# Substitutions in a nanobody against a Nudix hydrolase domain

A tryptophan, the only one at the binding site, sits on an acid-rich helix of the target, a Nudix hydrolase domain-containing protein. Nearby strands and loops complete the surface. Every structure and outcome here is computed by a predictive model, with no binding measured.

Target: MSDVRAKIAELIKKVNPFDSEEQEHIQDALDWIASGVEIFRIEKPAVPLKHLVSYSVLVDSKERKVLLLDHKKALKKLPSGGHIDKDEMPFETAKRELAEELGIEPKPTLNNSDIPVFVTVTKTVGLTPGHIDVSLWFVFEGDSKLKINDESEEFRKEFDGFHWLGFDEILLMPIEEFDPNMHRFVNKLKKII

Starting nanobody: QVKLQESGGGLVQPGESLTLSCAVSVRLDDNIAMGWYRQAPGKQREMVASILDPRKTNYLDSVKGRFTVSRDNTKNTVKLQMNSLKPEDTAIYYCNAIREESFRFYDYWGQGTQVTVSS

Structure prediction before any mutation:
């Protein structure tokens, strides 16, 4: 396996954990990478069952809002993002998914680095076979007053729409509308911003 | 600790079938995802099939329709039915378990069983 695995492990080690659950998720991810198993999704929907995901979260820090997309298949409000291609660095995936899904050029991250803000390990169960996502959450500067091109073929392929939701608004909504870690993520953002 | 023991490997002709079995040392429940991996000489270990939440299965495209994974929670066993075997299916086959405990997912592996499909 290439040095990409080692580089990803080093990125994860640099994440400052928010809570005890993130501490355990970071350790899970590090142990998993060290085991030598395949960590990239090589075939849809879940080959292998546990694999890397990158979230590209646009955050308007001034208005304190998060961009979330209505995912057609997940039936949830989720950030932009996708599975990390074999031997791709997670930050490159995060930038690529912004360009592909939202048609925007990558903006600076809020932490001015390629280090993810948040690490989660989550078992998902839904309409498709369930899987285990090891998710690296990257946070980019966004502007909630600028228009998103939601009419493009690329957007409409995966999404039914988008929402700029306030931090406190998200925290008052049922967690079932979001990634299971969304409330924890927003609470971490509140400590950073 | 989860212990896994594979059985059922062997030498077969192309087109024949084999059933691999994996004995699991702990109670199979909703907190354990099971899978089958294989490793051919000089290649990386690849997932062939998985079974999560007993009813949800996933397969490598090259074996879809030929291989079937199943689990029997009363016997603590997981099986891989391999039909229409081809020489390219020759590999060591490993049973894998992923067990969720205390916010972590732990991987466990068997010792492997050889499957050889003659050319």
């Amino acid at each position: 396996m290439s040095d990409v695995r080692a580089k990803i492990a080093e990125l994860i080690k640099k994440v400052n954990p928010f809570d005890s659950e993130e501490q355990e998720h970071i350790q899970d991810a590090l142990d998993w990478i060290a085991s030598g198993v395949e960590i990239f999704r090589i075939e849809k929907p879940a080959v292998p069952l546990k694999h890397l995901v990158s979230y590209s979260v646009l955050v308007d820090s001034k208005e304190r809002k998060v961009l979330l997309l209505d995912h057609k298949k997940a039936l949830k409000k989720l950030p932009s993002g996708g599975h990390i291609d074999k031997d791709e660095m997670p930050f490159e995936t995060a930038k690529r998914e912004l360009a592909e899904e939202l048609g925007i050029e990558p903006k600076p991250t809020l932490n001015n680095s390629d280090i993810p803000v948040f690490v989660t390990v989550t078992k998902t169960v839904g309409l498709t076979p369930g899987h285990i996502d090891v998710s690296l959450w990257f946070v980019f500067e966004g502007d909630s007053k600028l228009k998103i091109n939601d009419e493009s073929e690329e957007f409409r392929k995966e999404f039914d729409g988008f929402h700029w939701l306030g931090f406190d608004e998200i925290l008052l909504m049922p967690i079932e509308e979001f990634d299971p870690n969304m409330h924890r993520f927003v609470n971490k953002l509140k400590k950073i911003i | 600790q989860v212990k896994l023991q594979e059985s059922g490997g062997g030498l077969v002709q192309p087109g024949e079938s084999l059933t691999l079995s994996c004995a699991v040392s702990v109670r199979l429940d909703d907190n354990i995802a099971m899978g089958w991996y294989r490793q051919a000489p000089g290649k990386q270990r690849e997932m062939v099939a998985s079974i999560l939440d007993p009813r949800k299965t996933n397969y490598l495209d090259s074996v879809k329709g030929r291989f079937t994974v199943s689990r029997d929670n009363t016997k603590n066993t997981v099986k891989l039915q391999m039909n229409s075997l081809k020489p390219e299916d020759t590999a060591i086959y490993y049973c894998n378990a992923i067990r969720e405990e205390s916010f972590r997912f732990y991987d466990y592996w068997g010792q492997g069983t050889q499957v050889t499909v003659s050319s």

Each chain is numbered sequentially, not by an antibody scheme. Substitutions are in the nanobody, and each candidate is compared with the current lead, initially the starting sequence.

## 1. Ser50→Asp and Phe103→Tyr

In CDR2, Ser50 grazes target Leu49, while Phe103 in CDR3 rests on target Glu21 and Glu24. What happens when both become more polar?

Prediction: The candidate is predicted to bind worse and has no reliable pose. A charge beside leucine may be costly, but the two effects cannot be separated.

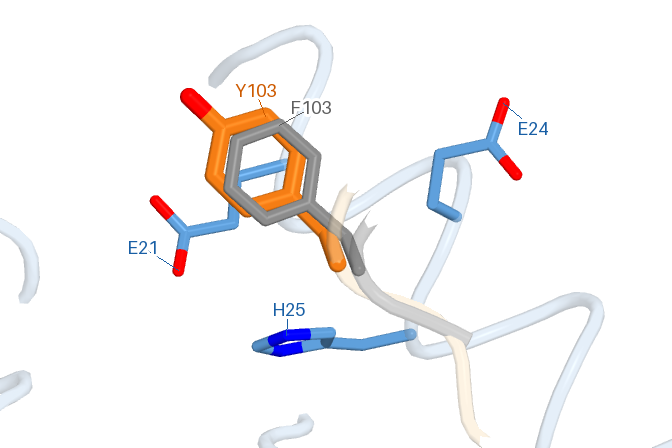
Phe103→Tyr near target Glu21, Glu24 and His25, with the old side chain gray, the new one orange and target residues blue. These views use one predicted model apiece and draw its polar contacts as dashes; a bond that most other predictions lack is treated as absent in the text.

## 2. Arg104→Ser

Arg104 in CDR3 lies along target Glu24, Gln27 and Asp28, forming salt bridges with Glu24 and Asp31. How does serine compare?

Prediction: Predicted affinity falls sharply, and the nanobody cannot be placed confidently. Serine probably lacks the reach and charge this acidic helix favors.

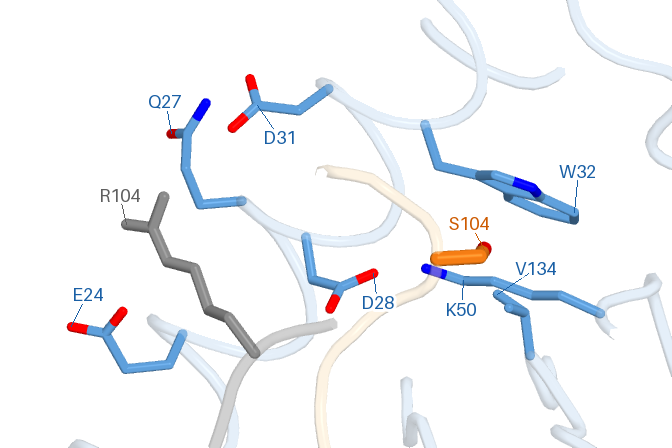
Arg104→Ser overlaid on the earlier pose, near target Glu24, Asp28 and Asp31.

## 3. Asp53→Tyr

Asp53 in CDR2 makes no consistent contact with the target. What does an aromatic ring do here?

Prediction: It is predicted to destabilize the complex severely, leaving no dependable pose. Contacts do not explain this, though aspartate might support the loop's shape.

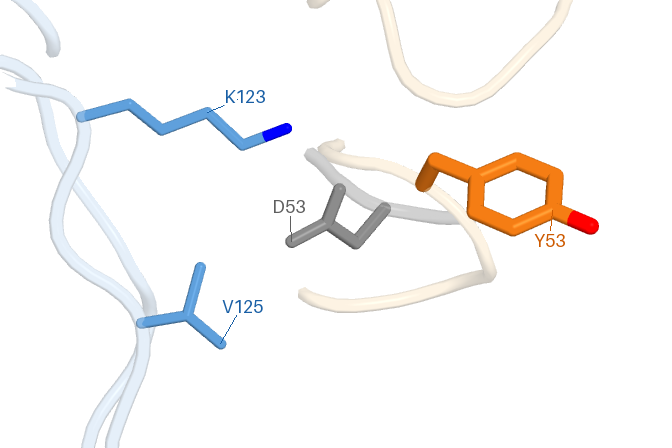
Asp53→Tyr overlaid on the earlier pose, near target Lys123 and Val125.

## 4. Lys56→Asn and Thr57→Glu

Lys56 leans on target Pro129, and its CDR2 neighbor Thr57 has no stable contact. What follows from making this stretch more negative?

Prediction: Predicted affinity rises, and this becomes the current lead. Asn56 only brushes target Pro129 and Gly130, and Glu57 brushes Pro129. Such light contacts explain little, and neither substitution can be credited alone.

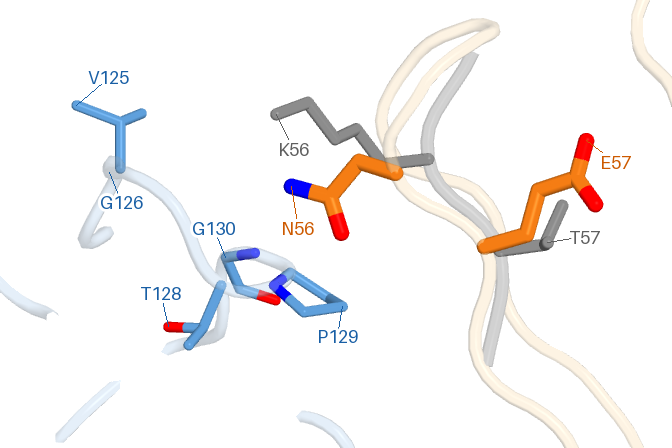
Lys56→Asn and Thr57→Glu beside target Pro129 and Gly130.

## 5. Ile98→His and Phe105→Met

Both CDR3 residues touch target Ile132. Phe105 also covers target Val121 and Lys123, and its backbone hydrogen-bonds to Asp28. How do histidine and methionine fare?

Prediction: This pair is predicted to bind much worse. His98 meets target Lys50 and Ile132, while Met105 keeps its predecessor's contacts except Val121. Poorer hydrophobic packing may outweigh a new salt bridge from nanobody Asp107 to target Lys50.

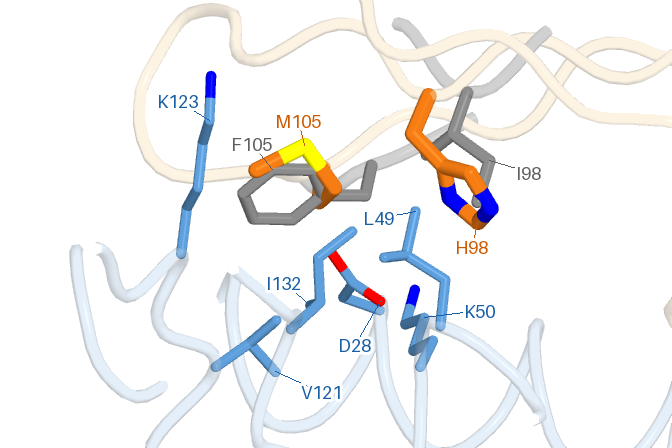
Ile98→His and Phe105→Met among target Lys50, Val121, Lys123 and Ile132.

## 6. Asp30→Pro and Ser50→Val

The backbone of Asp30 in CDR1 hydrogen-bonds to target Lys123, and Ser50 skims target Leu49. What do two nonpolar replacements bring?

Prediction: Predicted affinity drops steeply, with no trustworthy pose. Proline could distort CDR1, or branched valine could crowd its surroundings.

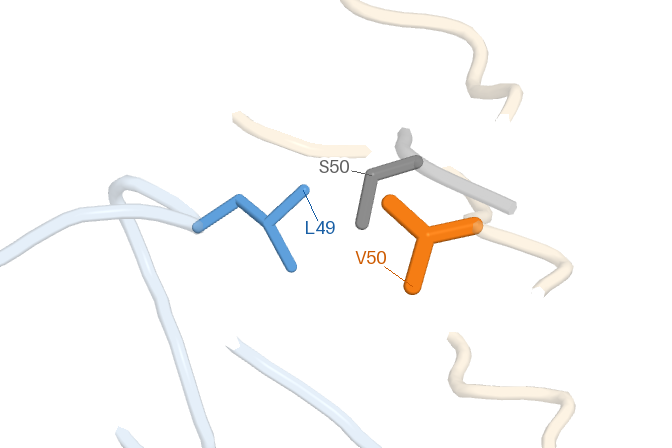
Ser50→Val beside target Leu49.

## 7. Phe103→Tyr

Phe103 sits against target Glu21 and Glu24. What does the added hydroxyl do by itself?

Prediction: Predicted affinity is essentially unchanged, and the current lead stays. Tyrosine touches the same glutamates. This points toward Asp50 as the liability in candidate 1, although the lead has since changed.

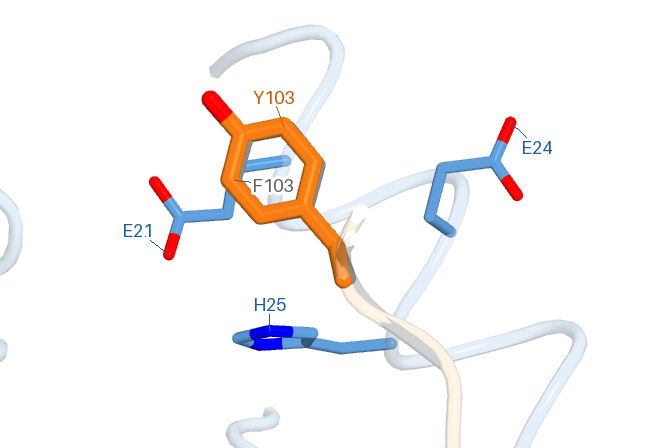
Phe103→Tyr with target Glu21, Glu24 and His25.

## 8. Leu52→Trp

Leu52 in CDR2 contacts target Leu49, Lys123 and Gly130. How does a larger side chain fit?

Prediction: Tryptophan is predicted to stabilize the complex and is carried forward. It retains target Leu49 and Lys123 and reaches His131 and Ile132. Its broad ring probably fills this largely nonpolar patch more completely.

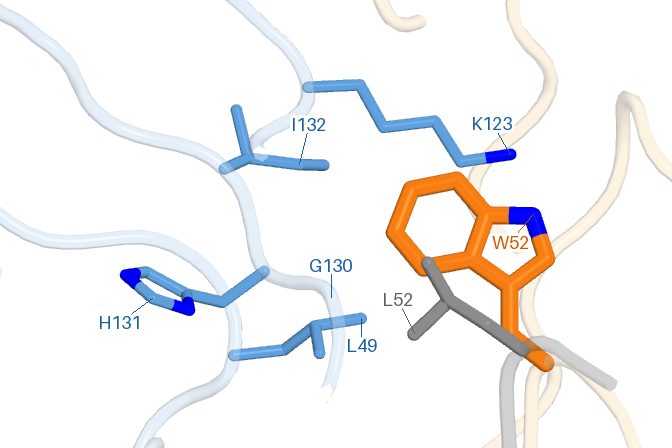
Leu52→Trp among target Leu49, Lys123, His131 and Ile132.

## 9. Phe105→Tyr and Asp107→Leu

Phe105 spans target Val121, Lys123 and Ile132, while Asp107, also in CDR3, just reaches target Lys50. What comes of adding a hydroxyl and removing a charge?

Prediction: The candidate is predicted to bind better and becomes the current lead. Tyr105 preserves the packing, and its backbone now hydrogen-bonds to target Lys50 as well as Asp28. Leu107 settles against target Trp32 and Val37, plausibly suiting them better than a carboxylate would, though its contribution is not isolated.

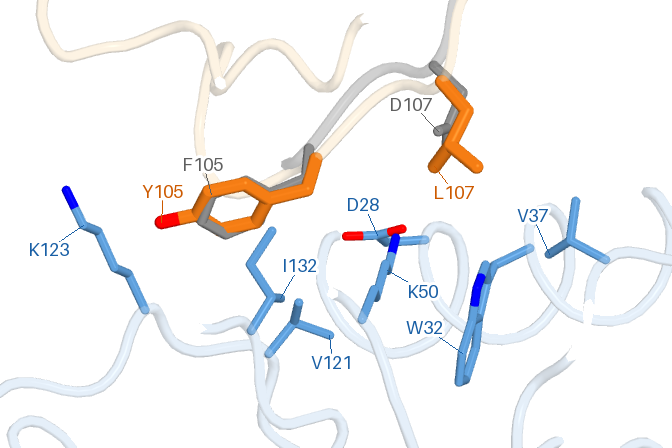
Phe105→Tyr and Asp107→Leu with target Trp32, Val37, Lys50 and Ile132.

## 10. Arg55→Ile and Asn58→Trp

In CDR2, Arg55 has no lasting target contact, and Asn58 lightly touches target Pro45, Ala46 and Leu49. What does more hydrophobic surface do?

Prediction: Predicted affinity falls substantially. Ile55 still finds no partner, while Trp58 lies against target Pro45 and Pro129. The pose shifts, and framework Met47 loses target Val47 and Pro48, suggesting that the bulky ring may displace the nanobody.

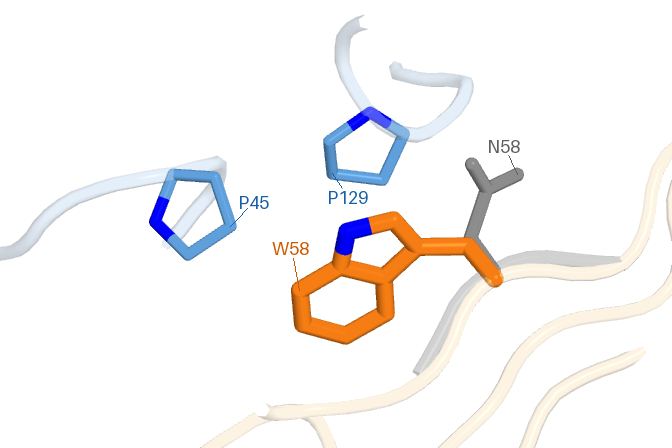
Asn58→Trp near target Pro45 and Pro129, with the old nanobody overlaid on the new pose.

## 11. Arg104→Ile

Arg104 pairs with target Glu24 and Asp31 and runs past Gln27 and Asp28. Can a hydrophobic residue stand in?

Prediction: Isoleucine is predicted to bind far worse, and no convincing pose emerges. Like serine, it cannot form salt bridges, which suggests that charge matters here.

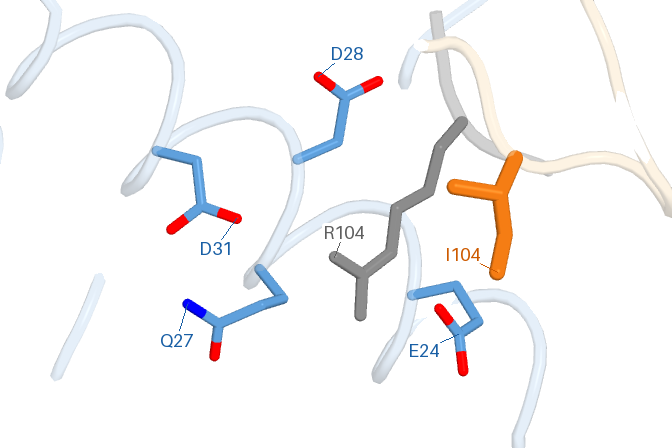
Arg104→Ile overlaid on the earlier pose, beside target Glu24, Gln27, Asp28 and Asp31.

## 12. Phe103→Arg and Tyr105→Phe

Phe103 faces target Glu21 and Glu24, and Tyr105 covers target Val121, Lys123 and Ile132. What is the effect of gaining a charge and dropping a hydroxyl?

Prediction: Predicted affinity holds about level, so neither is kept. Arg103 hydrogen-bonds to target Ser20 and touches both glutamates without a salt bridge. Phe105 reproduces tyrosine's contacts, so the hydroxyl looks dispensable, unless the two changes offset each other.

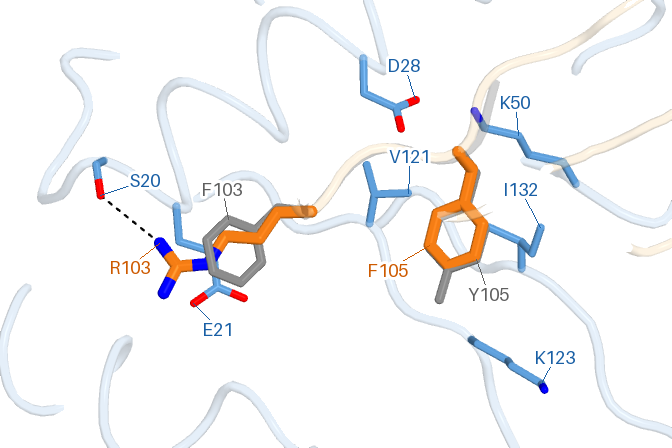
Phe103→Arg and Tyr105→Phe with target Ser20, Glu21, Val121 and Ile132.

## 13. Ser50→Ala and Phe103→Val

Ser50 makes glancing contact with target Leu49, and Phe103 lies on target Glu21 and Glu24. How do smaller, nonpolar residues fare?

Prediction: Together they are predicted to stabilize the complex, giving a new current lead. Ala50 nestles against target Leu49. Val103 keeps both glutamates and adds target His25, including a hydrogen bond from its own backbone. Nanobody Asn56 also bonds to the backbone of target Pro129. Either substitution might allow a closer fit.

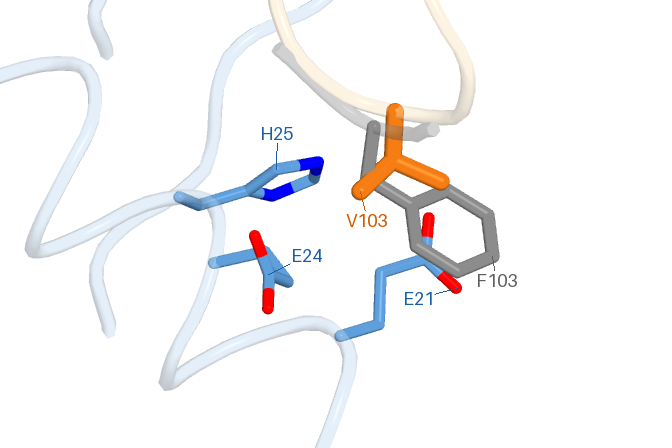
Phe103→Val beside target Glu21, Glu24 and His25.

## 14. Ala50→Asp

Ala50 rests against target Leu49. What does aspartate do as the sole change?

Prediction: Predicted affinity falls a long way. Asp50 still touches target Leu49, but nanobody Asn58 no longer does. Trp52 loses a hydrogen bond to the backbone of target Gly130, and Asn56 switches its bond there from Pro129. Burying a charge against leucine is the likely cost, consistent with candidate 1.

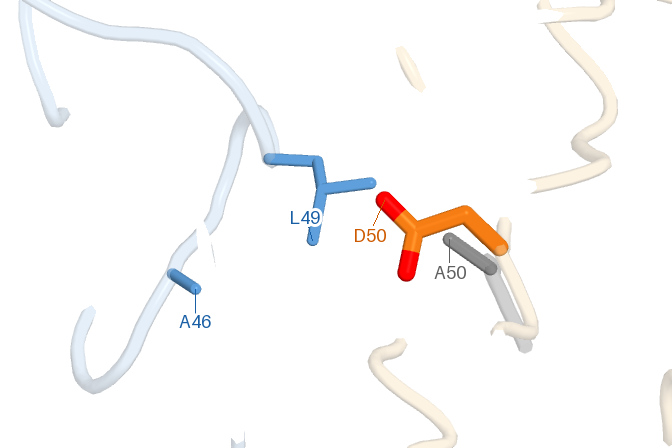
Ala50→Asp near target Ala46 and Leu49.

## 15. Trp52→Tyr and Leu107→Trp

Trp52 contacts target Leu49, Lys123, Gly130 and Ile132 and hydrogen-bonds to the Gly130 backbone. Leu107 touches target Trp32 and Val37. What happens when one shrinks and the other grows?

Prediction: The candidate is predicted to bind worse and is set aside. Tyr52 loses target Ile132 and the hydrogen bond. Trp107 adds target Lys50, but nanobody Ile98 loses its packing and Val103 its backbone bond. Either substitution could be loosening the fit.

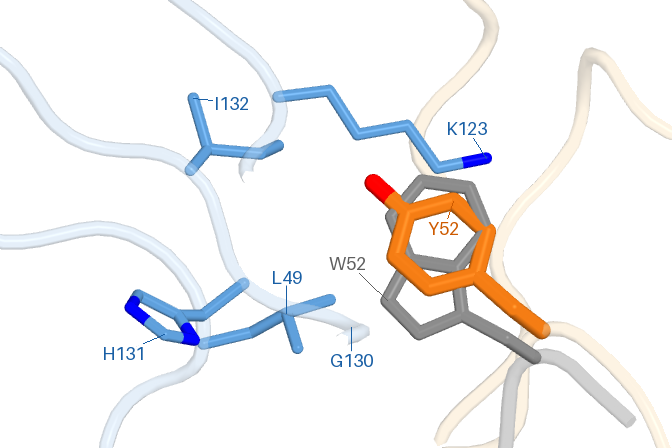
Trp52→Tyr among target Leu49, Lys123, Gly130 and Ile132.

## What does this target want from a binder?

The best design overall is candidate 13, predicted to bind far better than the start, with a confidently modelled interface. It carries Ser50→Ala, Leu52→Trp, Lys56→Asn, Thr57→Glu, Phe103→Val, Phe105→Tyr and Asp107→Leu.

Final nanobody: QVKLQESGGGLVQPGESLTLSCAVSVRLDDNIAMGWYRQAPGKQREMVAAIWDPRNENYLDSVKGRFTVSRDNTKNTVKLQMNSLKPEDTAIYYCNAIREESVRYYLYWGQGTQVTVSS

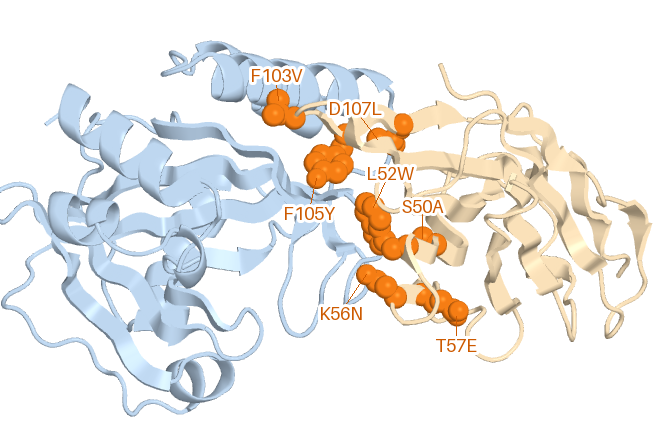
The final complex, with the target pale blue, the nanobody pale orange and side chains that differ from the start as orange spheres.

In CDR3, the predictions favor arginine at 104 for target Glu24 and Asp31, and Ile98 with an aromatic residue at 105 over target Ile132. They also favor leucine at 107 against target Trp32 and Val37, though only as part of a pair. Position 103 appears permissive.

In CDR2, they favor a small, uncharged residue at 50 beside target Leu49, tryptophan at 52 reaching target Ile132, and the Asn56 and Glu57 pair near target Pro129.

They disfavor serine or isoleucine at 104, aspartate at 50 and tyrosine at 53. Proline at 30 and tryptophan at 58 also warrant caution, although each was tried only alongside another substitution.